Client: The target is an OST-HTH/LOTUS domain protein from the Rhizobium/Agrobacterium group, possibly one domain of it: MPQKSKIDKALISMLSKAVTATADEDGWVNLGAVGSHVAKQSPEFDSRNYGFARLSDLVEATGKFDIDRSGRTQKGVLIHLKTVPTTTKK
The starting design is an 88-residue minibinder: NNYASPEDREKAFKIIDKLIAIQRSAEKRYDALIKKAQKEGKSAEEVNDISEAAFAFRQDIMRPILAVLDKYGLSEEDREAVYKEFAQ

The predicted pose of the binder on its target:
């Protein structure tokens, strides 16, 4: 029976490794590069098993990443691993 | 649970090889679409939509590959070989 998987340490670790392996010197990386790395490292990974059709929505739901959708750098949608303590963030 | 006969193993790999070829062709097409969108100055969200579609397509192709691996009861060695080939 398929059921949605919970966001857990293993998922966050996999995503964090993908971001750090592909990020530029400033720690930002476009979503496409993260997705490609994940697909190569864990070919059986499927974001829909966690209830998310889009990888960006899953990444956001973890609460461990900053996502820049502004296009201010012209690198597209960008992802950075959060480095601040998890306090009341809004 | 079923042991894969040599015949069943061959049938399974014929299906899997076709699915991998479809993914490789799609990957080239999505890469070209992303590069074109970036060259044309498309928005960050427009470029991301193509990347998300590429990622979704890859996931769609992997599902029947996994189903074939399970249906024919292929070995762990064969499963790892398929994963390695798919991930290229």
Where does the binder sit?

Consultant: Mostly its second helix lies against the target, with a few residues of the third helping. The target offers helix residues such as Leu31, Gly32, Gly35, Arg48 and Leu55, and loop residues such as Pro43 to Asp46, Arg54, Arg69 and Gly76. The surface mixes greasy patches with several positive charges. All structures and binding outcomes discussed here are computed, not measured.

Client: Take a triple mutant first: Ala44→Tyr, Glu52→Tyr and Gln59→Asn, all on helix 2. How does it fare?

Consultant: Its predicted affinity is much lower, so the starting design remains the working design. There, binder Ala44 touches the target's Gly76, and Gln59 sits on Asp46 and hydrogen-bonds to the backbone of Ser47. Glu52 does the most: a salt bridge with Arg54, hydrogen bonds around Ser56 and contact with Leu55. The mutant has no trustworthy predicted placement, so its new contacts can't be read. Losing Glu52's negative charge beside Arg54 may contribute, but the three mutations aren't separated.

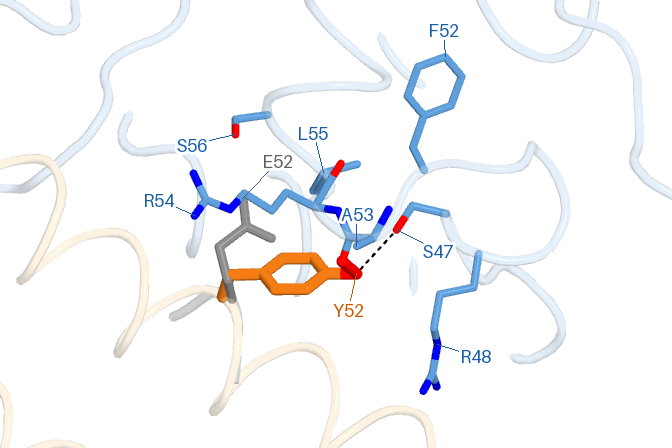
Close-up of Glu52→Tyr, old side chain gray and new one orange, with target residues including Arg54, Leu55 and Ser56 in blue. Here and below, any dashes link polar atoms that lie close in one sampled model; the text counts only contacts that most of the models share.

Client: What about Asp49→Trp with Ala56→Glu?

Consultant: This mutant is less likely to bind, by the model, and the working design stays unchanged. Binder Asp49 forms a salt bridge with the target's Arg54; Trp49 only lies against that arginine. Meanwhile Glu56 gains a salt bridge with Arg48, which Ala56 scarcely reached. The new charge pair evidently doesn't make up the difference, perhaps because neutral Trp can't replace Asp's charge.

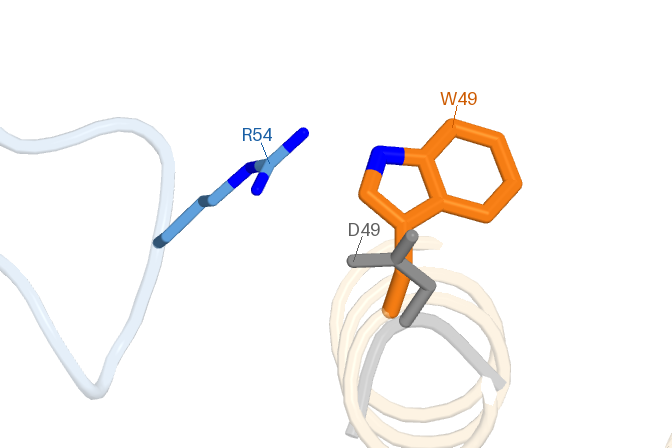
Close-up of Asp49→Trp beside the target's Arg54.

Client: And a single mutation, Ser51→Phe, in the middle of helix 2?

Consultant: Predicted affinity is higher, and Phe51 enters the working design. Ser51 hardly met the target, near Gly32. Phe51 reaches Leu31, Gly32, Gly35 and Leu55, although Glu52 gives up its contact with Leu31. A large nonpolar ring probably suits this greasy patch better than a small polar side chain, and here no other mutation shares the credit.

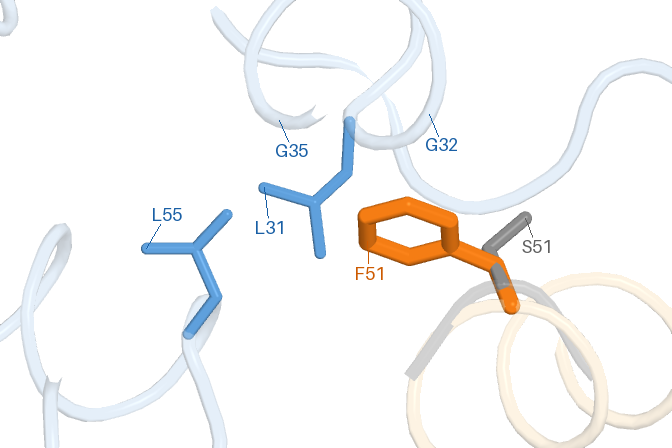
Close-up of Ser51→Phe, with the target's Leu31, Gly32, Gly35 and Leu55.

Client: On that background, consider Asn48→Arg, Glu52→Pro and Gln59→Glu together.

Consultant: The model puts this mutant's affinity much lower, so the working design keeps all three original residues. Asn48 rests on the target's Val77, Glu52 holds Leu55, Ser56 and Arg54, and Gln59 contacts Asp46 and Ser47. No reliable pose comes back for the mutant. Proline is a poor fit inside a helix, which may be part of the trouble, but the blame can't be divided.

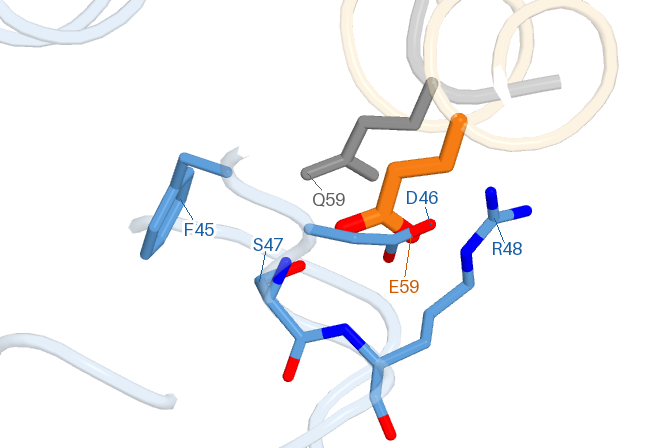
Close-up of Gln59→Glu, laid onto the earlier design's pose, near the target's Asp46, Ser47 and Arg48.

Client: Try position 59 again, this time Gln59→Ser, paired with Pro64→Lys.

Consultant: This pair is more likely to bind, by the model, and both mutations join the working design. Ser59 still touches the target's Asp46 but drops the hydrogen bonds Gln59 made to Ser47. Position 64 has no lasting target contact either before or after. The contacts therefore show a loss and no matching gain; they don't explain the improvement, nor which mutation brings it.

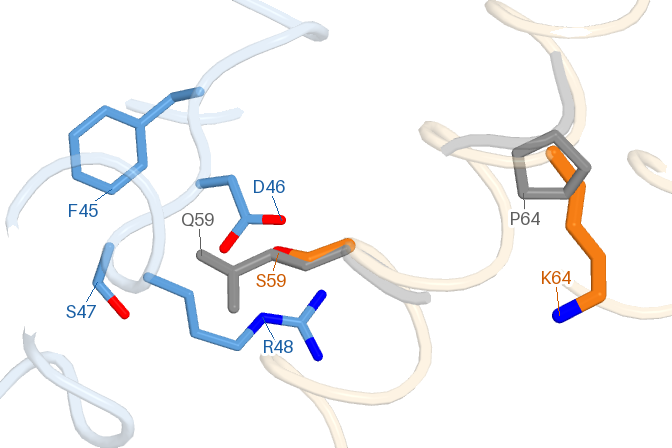
Close-up of Gln59→Ser and Pro64→Lys, with the target's Phe45, Asp46, Ser47 and Arg48.

Client: How about Asp49→Gly together with Ala87→Lys, near the end of helix 3?

Consultant: Predicted affinity is lower, and neither mutation is kept. Gly49 has no side chain to pair with the target's Arg54, so that salt bridge disappears. Lys87 keeps Ala87's contact with Lys40 and adds Pro43. One plausible reason is the lost charge pair; another is that Lys87 places positive charge near the target's own Lys40. The pair doesn't say which matters more.

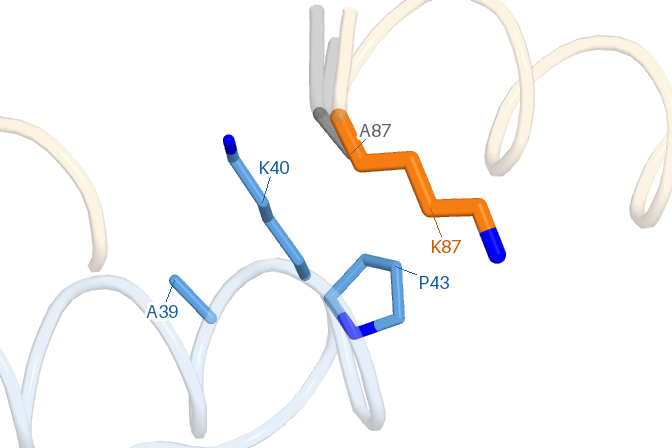
Close-up of Ala87→Lys, with the target's Ala39, Lys40 and Pro43.

Client: Now three on helix 2: Val47→Thr, Ser59→Thr and Met62→Tyr.

Consultant: Much lower predicted affinity; the working design stands. Val47 loses its contact with the target's Gly76 on becoming Thr. Thr59 still meets Asp46, and Tyr62 keeps Pro43 while adding Glu44. Several contacts even appear elsewhere, including Phe51 on Gly35. The more polar Thr47 may fit less well against Gly76, but that is a small loss for so large a drop, and the contacts leave most of it unexplained.

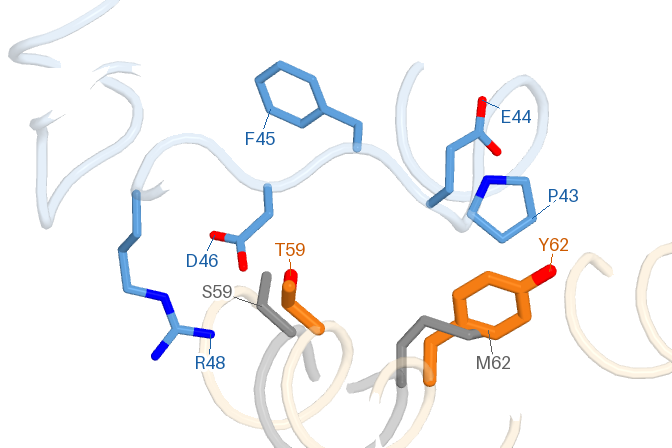
Close-up of Ser59→Thr and Met62→Tyr, with the target's Pro43, Glu44 and Asp46.

Client: What if Val47→Lys, Phe51→His and Glu52→Asp come together?

Consultant: By the model, this mutant is much less likely to bind, and the working design is unaltered. Lys47 stays on the target's Gly76 and gains a hydrogen bond to the backbone of Gln74. His51 keeps Leu31 and Gly32 but loses Leu55, and Asp52 loses Leu55 as well, while holding on to Arg54 and Ser56. A likely weakness is this thinner cover over Leu55, from a more polar ring and a shorter acid, though the three effects stay entangled.

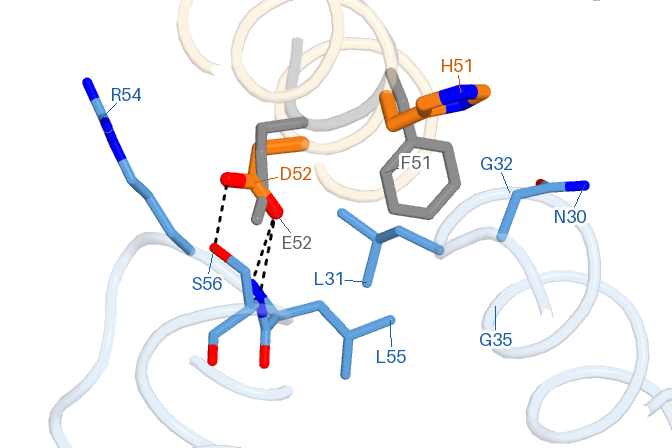
Close-up of Phe51→His and Glu52→Asp, with the target's Leu31, Arg54, Leu55 and Ser56.

Client: Does Ala21→Ser, over on helix 1, matter?

Consultant: Hardly: predicted affinity is about the same, and the working design keeps Ala21. Neither residue has a steady contact with the target, so a small change there plausibly has little to act on.

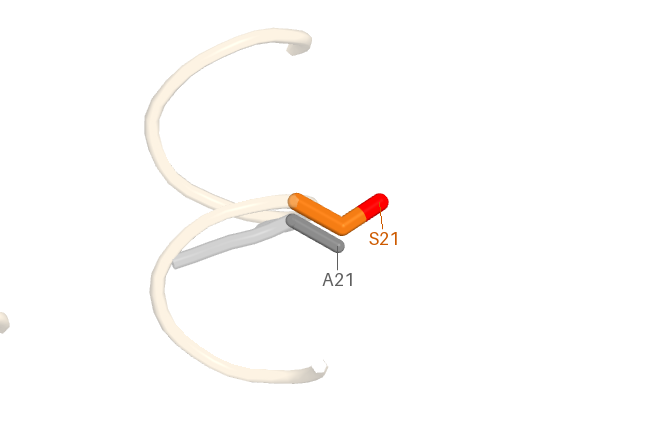
Close-up of Ala21→Ser, with no target residue close enough to be drawn.

Client: Then Glu52→Phe, alone.

Consultant: Predicted affinity falls a long way, so Glu52 stays. It touches the target's Arg54 and Leu55 and hydrogen-bonds to Ser56 and to the backbone at Leu55 and Ser56. With Phe52 the model gives no dependable placement, so the replacement contacts are unknown. Phe has neither the charge nor the hydrogen-bonding groups for that role, which is the likeliest reason. Here the drop belongs to position 52 alone.

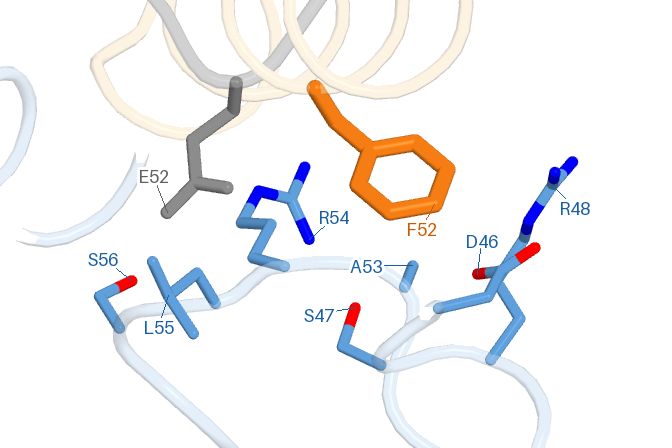
Close-up of Glu52→Phe, with the target's Arg54, Leu55 and Ser56.

Client: Does keeping the acid help? Say Glu52→Asp, with Ala87→Val.

Consultant: The mutant still has much lower predicted affinity, and the working design doesn't change. Asp52 keeps the target's Arg54 and Ser56 but no longer reaches Leu55, and neighboring Phe51 loses Leu55 too. Val87 holds Lys40 and adds Pro43, and a few other contacts appear, such as Tyr83 with Glu44. Asp's shorter side chain may be the problem, though Val87 can't be cleared.

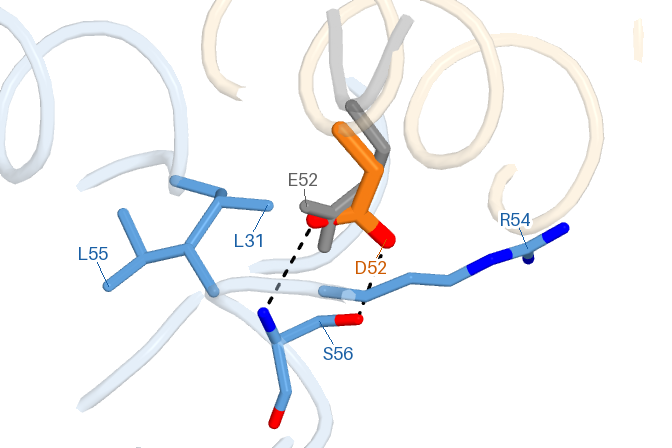
Close-up of Glu52→Asp, with the target's Leu31, Arg54, Leu55 and Ser56.

Client: And Lys36→Arg with Arg79→Lys, on helices 1 and 3?

Consultant: No real difference in predicted affinity, so the working design retains Lys36 and Arg79. None of the four side chains has a lasting target contact, and both swaps preserve positive charge, so a neutral result is unsurprising.

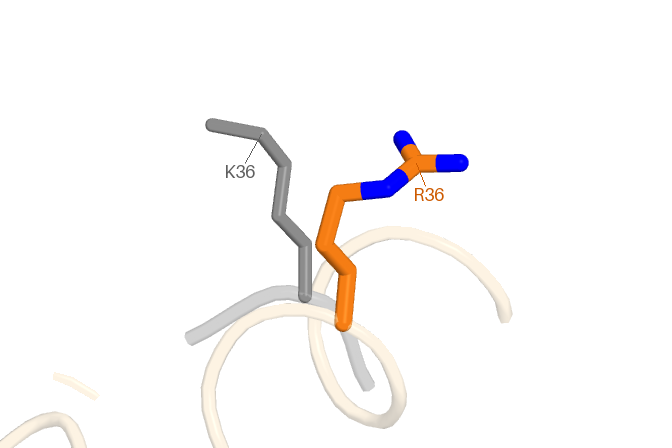
Close-up of Lys36→Arg, with no target residue close enough to be drawn.

Client: Could Phe51→Tyr work, combined with Ser59→Thr?

Consultant: The model rates this mutant much less likely to bind; Phe51 and Ser59 remain. Tyr51 touches only the target's Gly32, where Phe51 also covers Leu31 and Leu55. Thr59 keeps Asp46 and gains a hydrogen bond to Arg48. Tyr's added hydroxyl may sit poorly in a greasy patch, but Thr59 could share the blame.

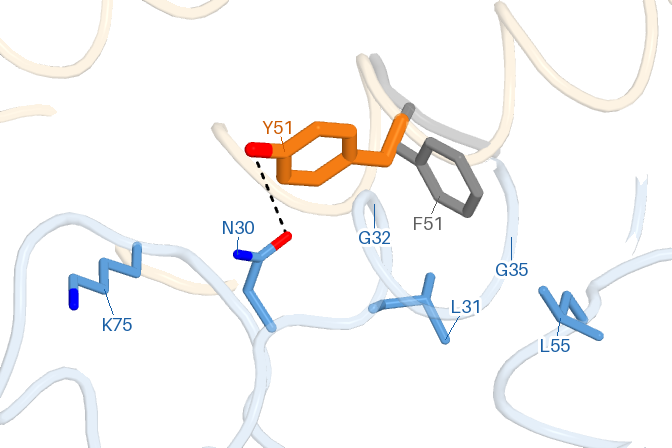
Close-up of Phe51→Tyr, with the target's Leu31, Gly32, Gly35 and Leu55.

Client: Same question for Phe55→Tyr, alongside Glu52→Asp.

Consultant: Again predicted affinity is much lower, and the working design holds. Tyr55 stays on the target's Phe45 and Leu55 but loses Gly35. Asp52 keeps Arg54 and a hydrogen bond to Ser56, yet loses Leu55 and its backbone hydrogen bonds. Phe51 also lets go of Leu31 and Leu55. The nonpolar contact shrinks overall, a reasonable explanation that doesn't settle which mutation does more harm.

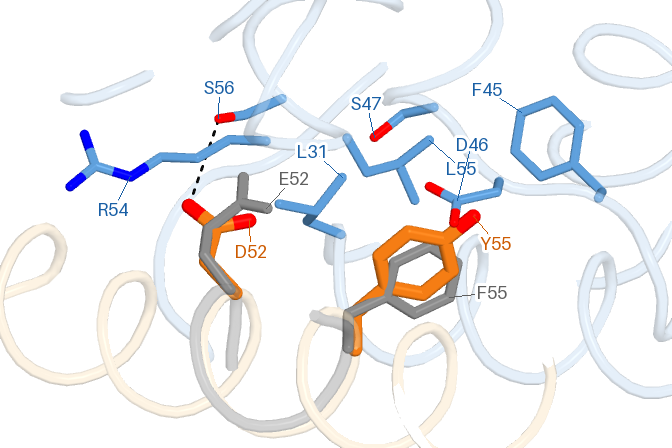
Close-up of Glu52→Asp and Phe55→Tyr, with the target's Phe45, Arg54, Leu55 and Ser56.

Client: Another triple: Glu45→Asp, Ala67→Ser and Tyr83→Lys.

Consultant: Predicted affinity is higher, and all three enter the working design. Asp45 preserves the salt bridge with the target's Arg69. Position 67 makes no steady contact in either form. Lys83 keeps Tyr83's place on Pro43 and adds a salt bridge with Glu44. That opposite-charge pairing is an attractive explanation, but the mutations aren't tested apart.

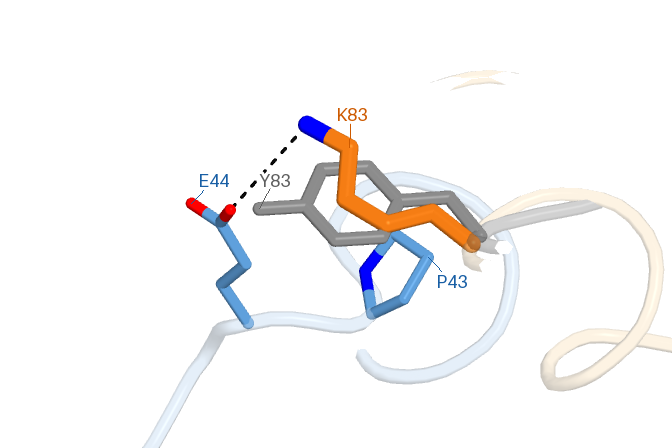
Close-up of Tyr83→Lys, with the target's Pro43 and Glu44.

Client: What does Asp60→Glu do?

Consultant: Predicted affinity barely moves, and Asp60 stays. Either acid forms a salt bridge with the target's Arg48, so the main interaction survives. Two small contacts elsewhere are lost, apparently without much cost.

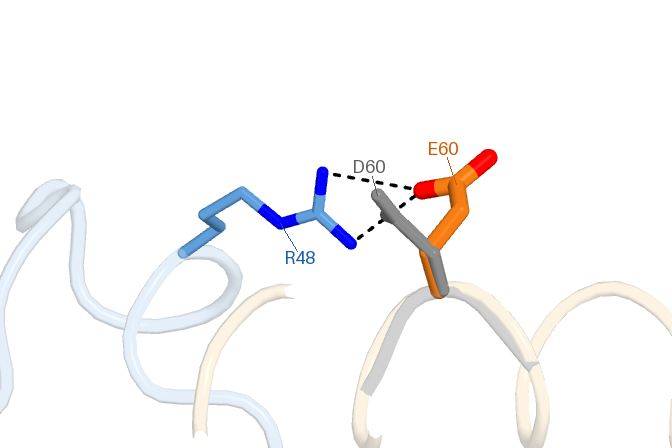
Close-up of Asp60→Glu beside the target's Arg48.

Client: And Ser59→Ala?

Consultant: About equal by the model, so the working design keeps Ser59. Both small side chains rest on the target's Asp46, and the serine's hydroxyl seems to add little.

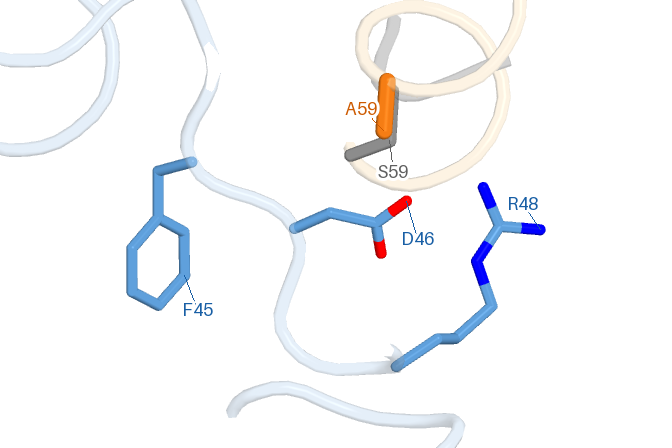
Close-up of Ser59→Ala, with the target's Phe45, Asp46 and Arg48.

Client: So which design comes out best?

Consultant: The working design carrying Glu45→Asp, Ser51→Phe, Gln59→Ser, Pro64→Lys, Ala67→Ser and Tyr83→Lys. Its predicted affinity is much higher than the starting design's, and its modelled interface is confident. Whether it binds in reality is unknown.
Best design: NNYASPEDREKAFKIIDKLIAIQRSAEKRYDALIKKAQKEGKSADEVNDIFEAAFAFRSDIMRKILSVLDKYGLSEEDREAVKKEFAQ

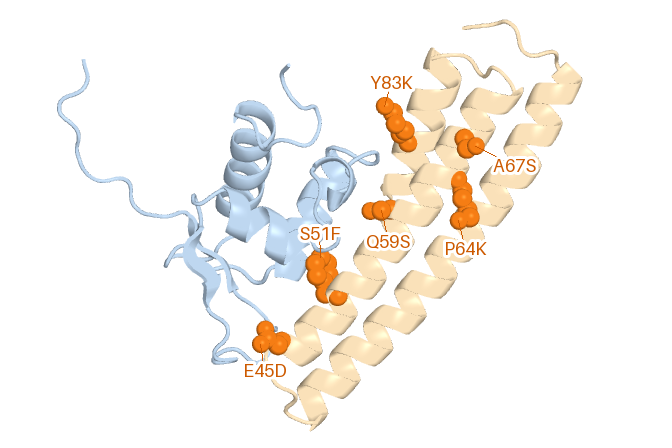
The whole complex, target pale blue and binder pale orange, with the side chains that differ from the start as orange spheres.

Client: What does this target want from a binder?

Consultant: The predictions favor a greasy center on helix 2 ringed by matched charges. At 51, they favor Phe over Ser, against the target's Leu31, Gly32 and Leu55; His and Tyr appear only in much weaker predicted combinations. Phe55 is best left alone too, though its one replacement came with a change at 52.

Position 52 wants Glu, long enough to touch Leu55 and acidic enough for Arg54. Phe fails there by itself in the model, and Tyr, Pro and Asp all sit in mutants with much lower predicted affinity.

Around the center, acids suit the target's arginines: Asp49 for Arg54, Asp45 for Arg69, and Asp or Glu at 60 for Arg48. Both mutants lacking Asp49 are predicted weaker, though each carries a second change. Lys83 suits Glu44, with credit shared. Position 59 accepts Ser or Ala about equally, while Asn, Glu and Thr appear only in losing combinations. Val47 is also safer kept, with the same caveat.

Avoid trading a charge partner for a bulky neutral ring, or assuming that more contacts mean higher predicted affinity. The tested swaps at 21, and at 36 and 79 together, lie away from the target and change little.